Interviewer: The target is an HMA domain-containing protein from Bacteroidales, or possibly one domain of it, and the binder is a nanobody, numbered sequentially rather than by an antibody scheme.

The target's sequence is: MNMKIFVISFILMLSAGFTLNAQDKKGLKSDKETVVFTVSMTCENCQKRIEKNIAFEKGVTDMKVNLDDKTVTIEFKNSQTTVDKLKAAIEKLGYEVAVKTDKKIEAKK

The starting nanobody is: QLQLVESGGGLVQAGGSMRLSCAASRNVRDFLVGWHRQAPGKQRELVAKIDDGGADYADSVKGRFTISRDNTKNTVYLQMNSLKVEDTAVYYCAAYRSSSWRIYWGQGTQVTVSS

Where do they meet?

Designer: The site spans a target helix carrying Glu51, Lys52 and Ala55, the following loop with Phe56, and a strand from Thr61 to Lys64. All structures and outcomes here are computed predictions, with no assay behind them.

Interviewer: How does the first candidate, Gly34Trp/Lys49His, compare with the start?

Designer: It ranks better and becomes the current lead. In CDR1, Gly34 only grazes target Phe56, whereas tryptophan rests against Ala55 and Phe56. In CDR2, His49 keeps the lysine's packing with target Lys52 and Phe56 but loses its hydrogen bonds. The added nonpolar contact may help, though neither edit is tested alone.

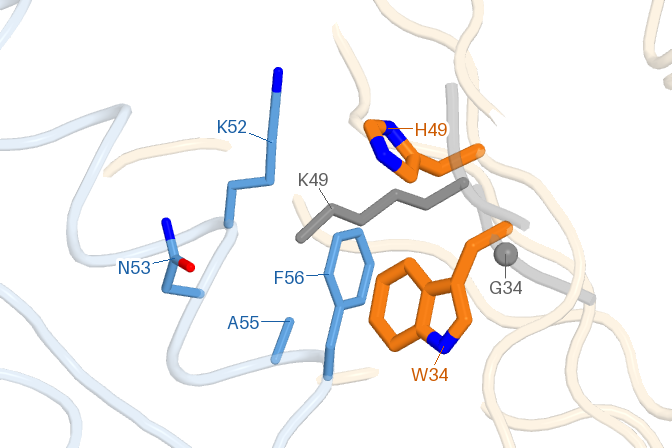
Gly34Trp/Lys49His near target Lys52, Ala55 and Phe56, with old side chains gray, new ones orange and target residues blue. Throughout, dashed lines are the polar contacts of just the one model drawn; some don't hold up in repeat predictions, and the text doesn't count them.

Interviewer: What about His49Lys/Ser99Gly?

Designer: The modelled interaction gets weaker. Binder Lys49 trades packing against target Lys52 for a hydrogen bond to its backbone. In CDR3, Gly99 keeps the backbone bonds but lacks serine's hydrogen bond to target Gln47. Binder Arg102 also loses its salt bridge to target Asp62.

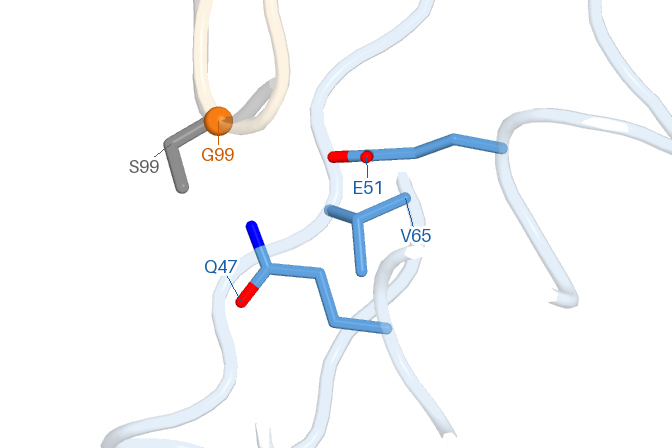
Ser99Gly beside target Gln47, Glu51 and Val65.

Interviewer: And His49Lys/Ile103Pro?

Designer: It ranks far worse, with no reliable pose to inspect. In the current lead, CDR3's Ile103 lies along the target strand and makes a backbone hydrogen bond to Asp62. Proline has no amide hydrogen and restricts the backbone, so it may disrupt that pairing.

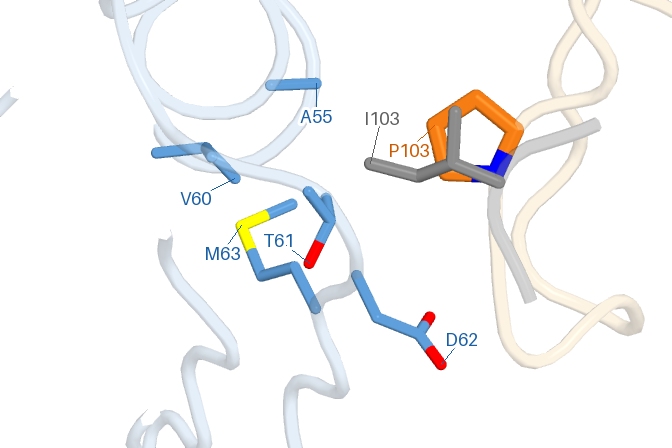
Ile103Pro with target Ala55 and Val60 through Met63.

Interviewer: What does Trp34Gly/Ser99Gly do?

Designer: It is predicted to strengthen binding, so the current lead now differs from the start by Lys49His/Ser99Gly. The tryptophan's packing and serine's bond to target Gln47 go, but CDR2 engages target Lys52 more fully: binder His49 and Gly54 gain hydrogen bonds to it, and Asp51 packs against it. Removing bulk may let that loop settle closer.

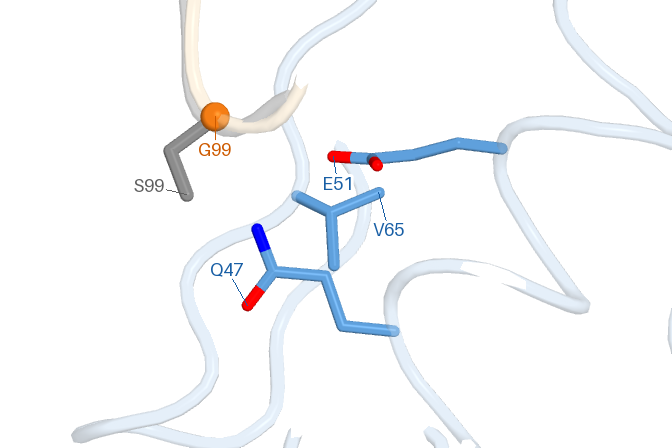
Ser99Gly near target Gln47, Glu51 and Val65.

Interviewer: How does Leu32Trp/Asp51Asn/Ala95Ile fare?

Designer: It is expected to be a much weaker binder, and its placement is uncertain. In the current lead, CDR1's Leu32 touches target Lys52 and Phe56, while CDR2's Asp51 forms a salt bridge with that lysine. Asparagine removes the charge, and larger residues at binder positions 32 and 95 may crowd target Phe56.

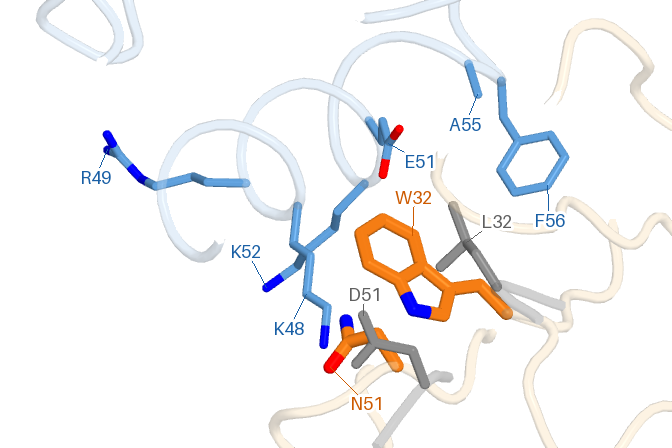
Leu32Trp/Asp51Asn amid target Lys48, Glu51, Lys52 and Phe56.

Interviewer: What happens with Gly99Gln/Ser100Trp?

Designer: The modelled interaction gets much weaker. Binder Gly99 has backbone hydrogen bonds to target Glu51 and Lys64, linking helix and strand, whereas glutamine holds no lasting contact. Binder Trp100 merely brushes target Met63. Together the edits probably disturb the CDR3 turn.

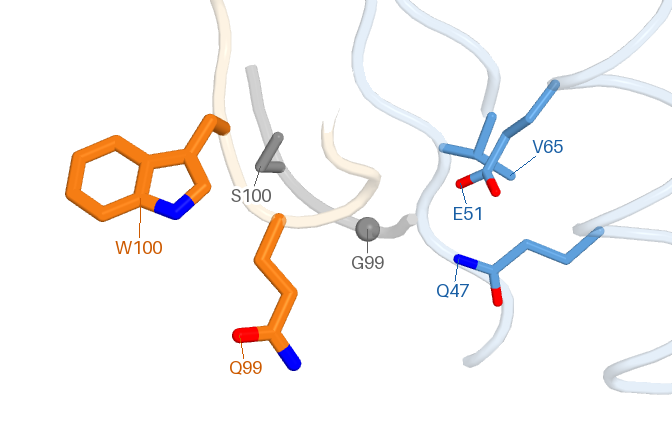
Gly99Gln/Ser100Trp with target Gln47, Glu51 and Val65.

Interviewer: And Asp56Ser/Trp101Pro?

Designer: That candidate ranks far worse. Serine removes a CDR2 salt bridge to target Lys52. In CDR3, Trp101 covers a broad target patch and bonds backbone to backbone with Met63, while proline touches only Lys64. Either loss could matter.

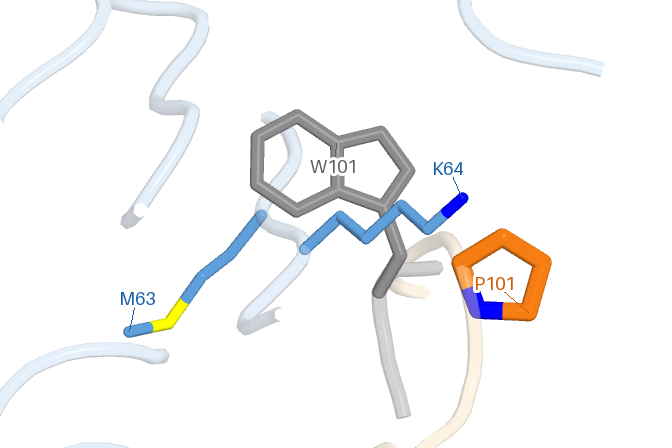
Trp101Pro by target Met63 and Lys64, with the old binder laid onto the new pose.

Interviewer: Where does His49Lys/Tyr96Ala land?

Designer: It is predicted to weaken binding sharply. CDR3's Tyr96 sits among target Glu51, Ala55, Phe56 and Met63, hydrogen-bonding to the Met63 backbone. Alanine hardly reaches that surface. Binder Lys49 keeps much of the histidine's contact, so the missing ring is the likelier cause, though it is not isolated.

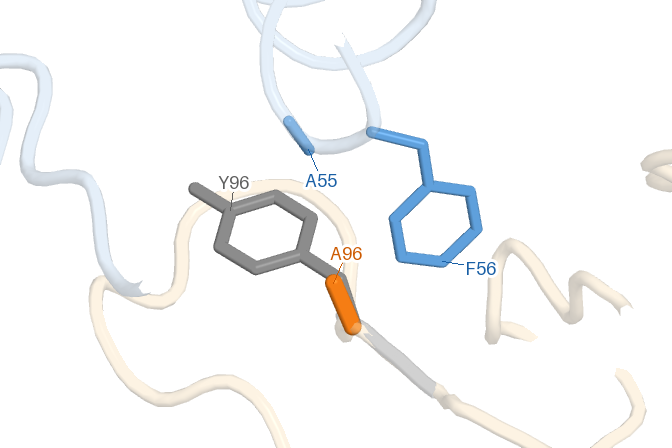
Tyr96Ala near target Ala55 and Phe56, with the old binder superimposed on the new pose.

Interviewer: What about Ser100Trp/Trp101Tyr?

Designer: It ranks far worse. Binder Tyr101 makes a backbone hydrogen bond to target Asp62 but loses the tryptophan's packing and its bond to Met63. Binder Trp100 only skims the strand, and Gly99 loses its bond to target Glu51. An aromatic ring at 101 apparently does not guarantee a well-seated loop.

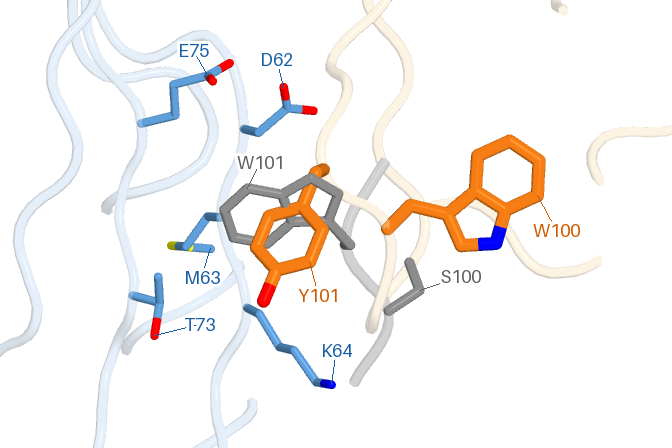
Ser100Trp/Trp101Tyr with target Asp62, Met63, Lys64, Thr73 and Glu75.

Interviewer: How about Gly34Thr/Ala95Val/Gly99His?

Designer: This is expected to be a far weaker binder, and no dependable pose emerges. All three edits enlarge small binder residues: 34 and 95 beside target Phe56, and 99 between target Glu51 and Lys64. Crowding is plausible, but there are no contacts to confirm it.

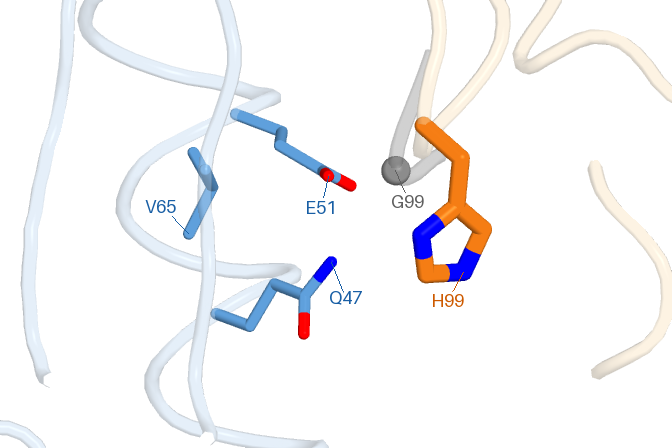
Gly99His beside target Gln47, Glu51 and Val65.

Interviewer: And Asp51Pro/Ser98Gln?

Designer: It ranks much worse and cannot be placed with confidence. Proline cannot reproduce binder Asp51's salt bridge to target Lys52. In CDR3, the longer glutamine may also upset Ser98's hydrogen bond to target Glu51.

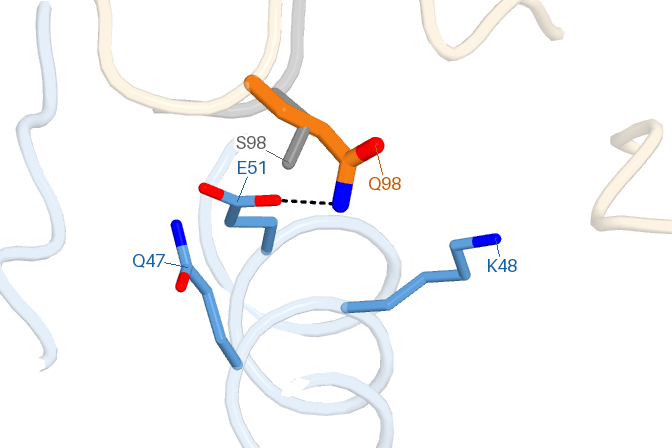
Ser98Gln near target Gln47, Lys48 and Glu51.

Interviewer: What comes of His49Lys/Ser98His/Trp101Phe?

Designer: The modelled interaction gets stronger, and all three edits enter the current lead. Binder His98 keeps the hydrogen bond to target Glu51 and adds packing against Lys48. Binder Phe101 covers less than tryptophan but retains target Met63 and Lys64, including the backbone bond. Binder Lys49 makes the same contacts as histidine. The extra helix contact may help, but the credit belongs to the combination.

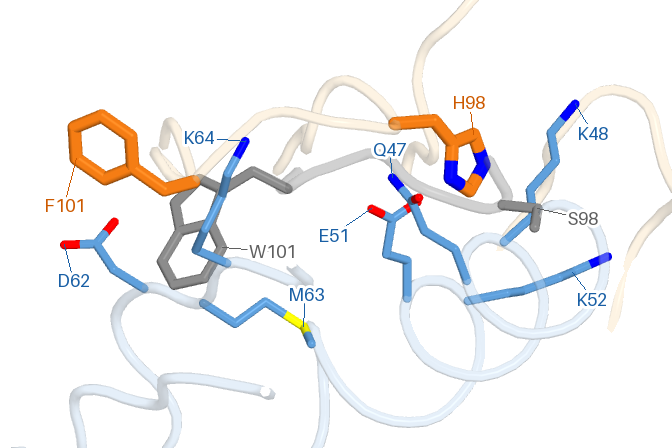
Ser98His/Trp101Phe with target Lys48, Glu51, Met63 and Lys64.

Interviewer: What does Asp56Glu/Ala94Trp do?

Designer: It is predicted to weaken binding greatly. Binder Glu56 preserves the salt bridge to target Lys52, and CDR3's Trp94 touches target Phe56, as alanine does. However, framework Leu46 loses that phenylalanine, and binder Tyr96 loses target Ala55. The large ring may be displacing its neighbours.

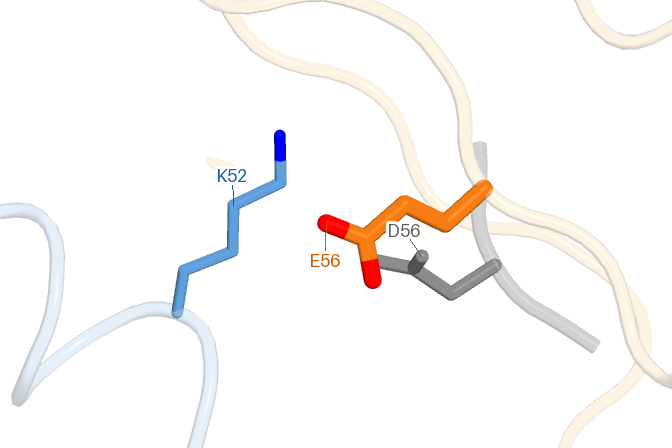
Asp56Glu beside target Lys52.

Interviewer: How does Gly34Gln/Phe101Asn/Arg102Lys compare?

Designer: It ranks far worse. Binder Gln34 bonds to the target Lys52 backbone, but binder Lys49 stops doing so, and framework His36 and Leu46 leave target Phe56. In CDR3, Asn101 loses the backbone bond to target Met63, and Lys102, despite its positive charge, drops arginine's salt bridge to target Asp62.

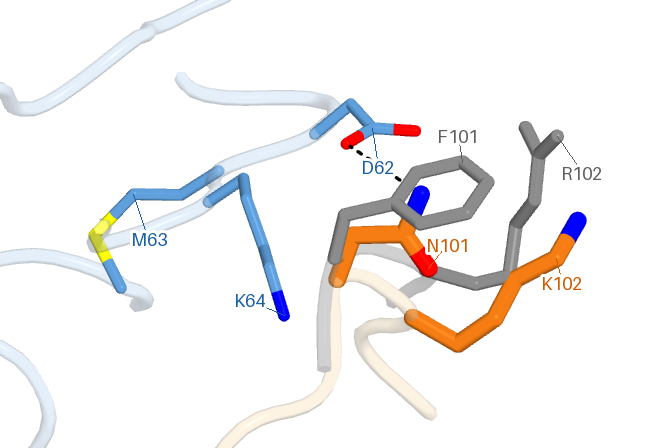
Phe101Asn/Arg102Lys along target Asp62, Met63 and Lys64.

Interviewer: And Gly53Asp/Arg97Gln/His98Ser?

Designer: The modelled interaction gets weaker. Binder Ser98 still bonds to target Glu51 but gives up packing against Lys48, consistent with a useful role for histidine. Binder Asp53 makes only glancing contact, and neighbouring Gly54 loses its bond to target Lys52. Neither residue at binder position 97 engages the target steadily.

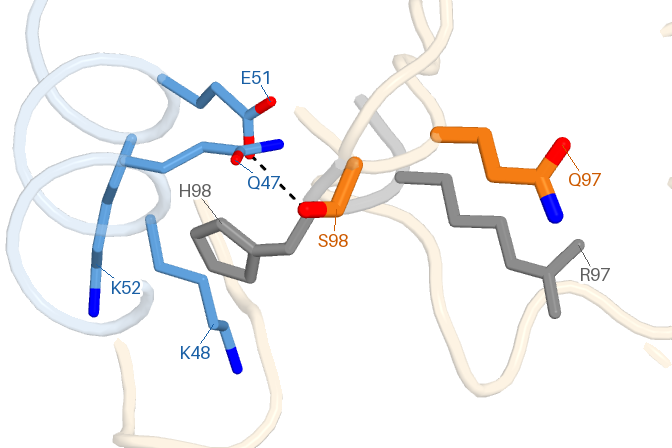
Arg97Gln/His98Ser near target Gln47, Lys48, Glu51 and Lys52.

Interviewer: What about Asp56Ser/Ile103Tyr?

Designer: It is expected to be a weaker binder. Its Tyr103 reaches target Phe56 and hydrogen-bonds to the Ala55 backbone, but loses isoleucine's backbone bond to Asp62. Serine again removes a salt bridge to target Lys52. The new contacts seem not to repay those losses.

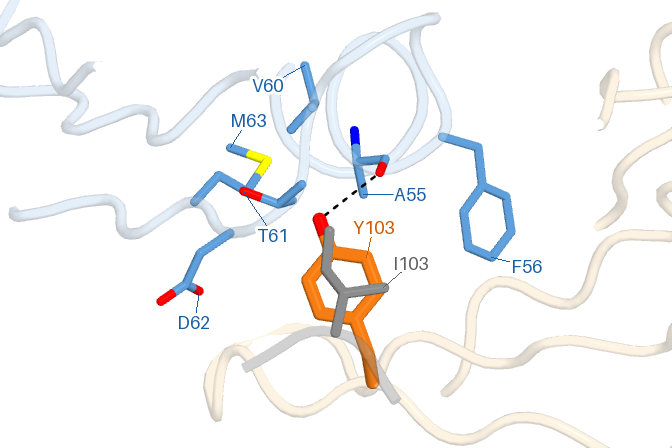
Ile103Tyr among target Ala55, Phe56 and Val60 through Met63.

Interviewer: How does Leu32Phe/Asp51Pro fare?

Designer: It ranks far worse. Binder Phe32 touches target Glu51 instead of Phe56. Binder Pro51 still packs against target Lys52, but the salt bridges from binder positions 51 and 56 both disappear. A new one from binder Asp52 apparently cannot compensate.

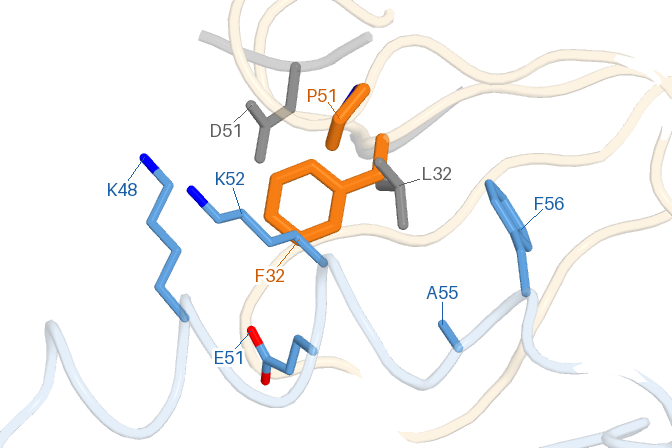
Leu32Phe/Asp51Pro with target Glu51, Lys52 and Phe56.

Interviewer: Which design is best overall?

Designer: The His49Lys/Ser98His/Trp101Phe candidate, which ranks far better than the start and has a confidently predicted interface. With binder positions 34 and 49 back at their starting residues, its net edits are Ser98His/Ser99Gly/Trp101Phe.

Its sequence is: QLQLVESGGGLVQAGGSMRLSCAASRNVRDFLVGWHRQAPGKQRELVAKIDDGGADYADSVKGRFTISRDNTKNTVYLQMNSLKVEDTAVYYCAAYRHGSFRIYWGQGTQVTVSS

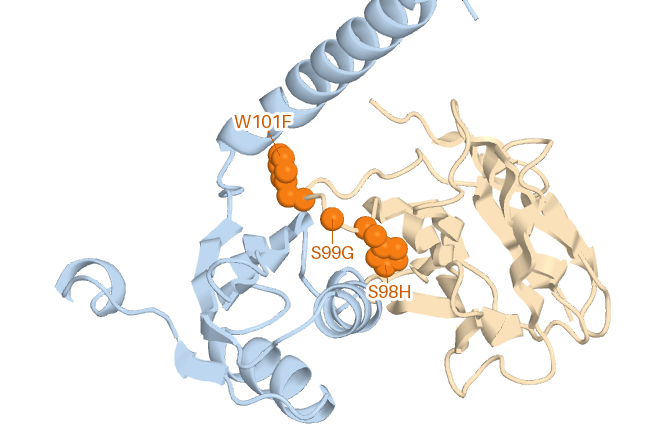
The whole final complex, with the target pale blue, the binder pale orange and side chains that differ from the start as orange spheres.

Interviewer: What does this target want from a binder?

Designer: Because the edits come in groups, preferences at single positions are inferences. At the target helix, the predictions favor acidic binder residues, with Asp51 and Asp56 facing target Lys52 and binder Asp52 facing target Lys48. Lysine or histidine fits at binder position 49, and His98 offers both packing and a hydrogen bond.

Around target Phe56, they favor the binder's Leu32, His36, Leu46 and small Ala94. Between helix and strand, they favor binder Tyr96's ring and hydroxyl, with a small residue at 99. Along the target strand, binder Phe101 and Ile103 supply nonpolar packing and backbone bonds, tryptophan also fits at 101, and Arg102 pairs with target Asp62.

They disfavor candidates that remove the binder's acids at 51 or 56, strip the ring from 96, put proline at 51, 101 or 103, or add bulk at 32, 94, 95, 99 or 100.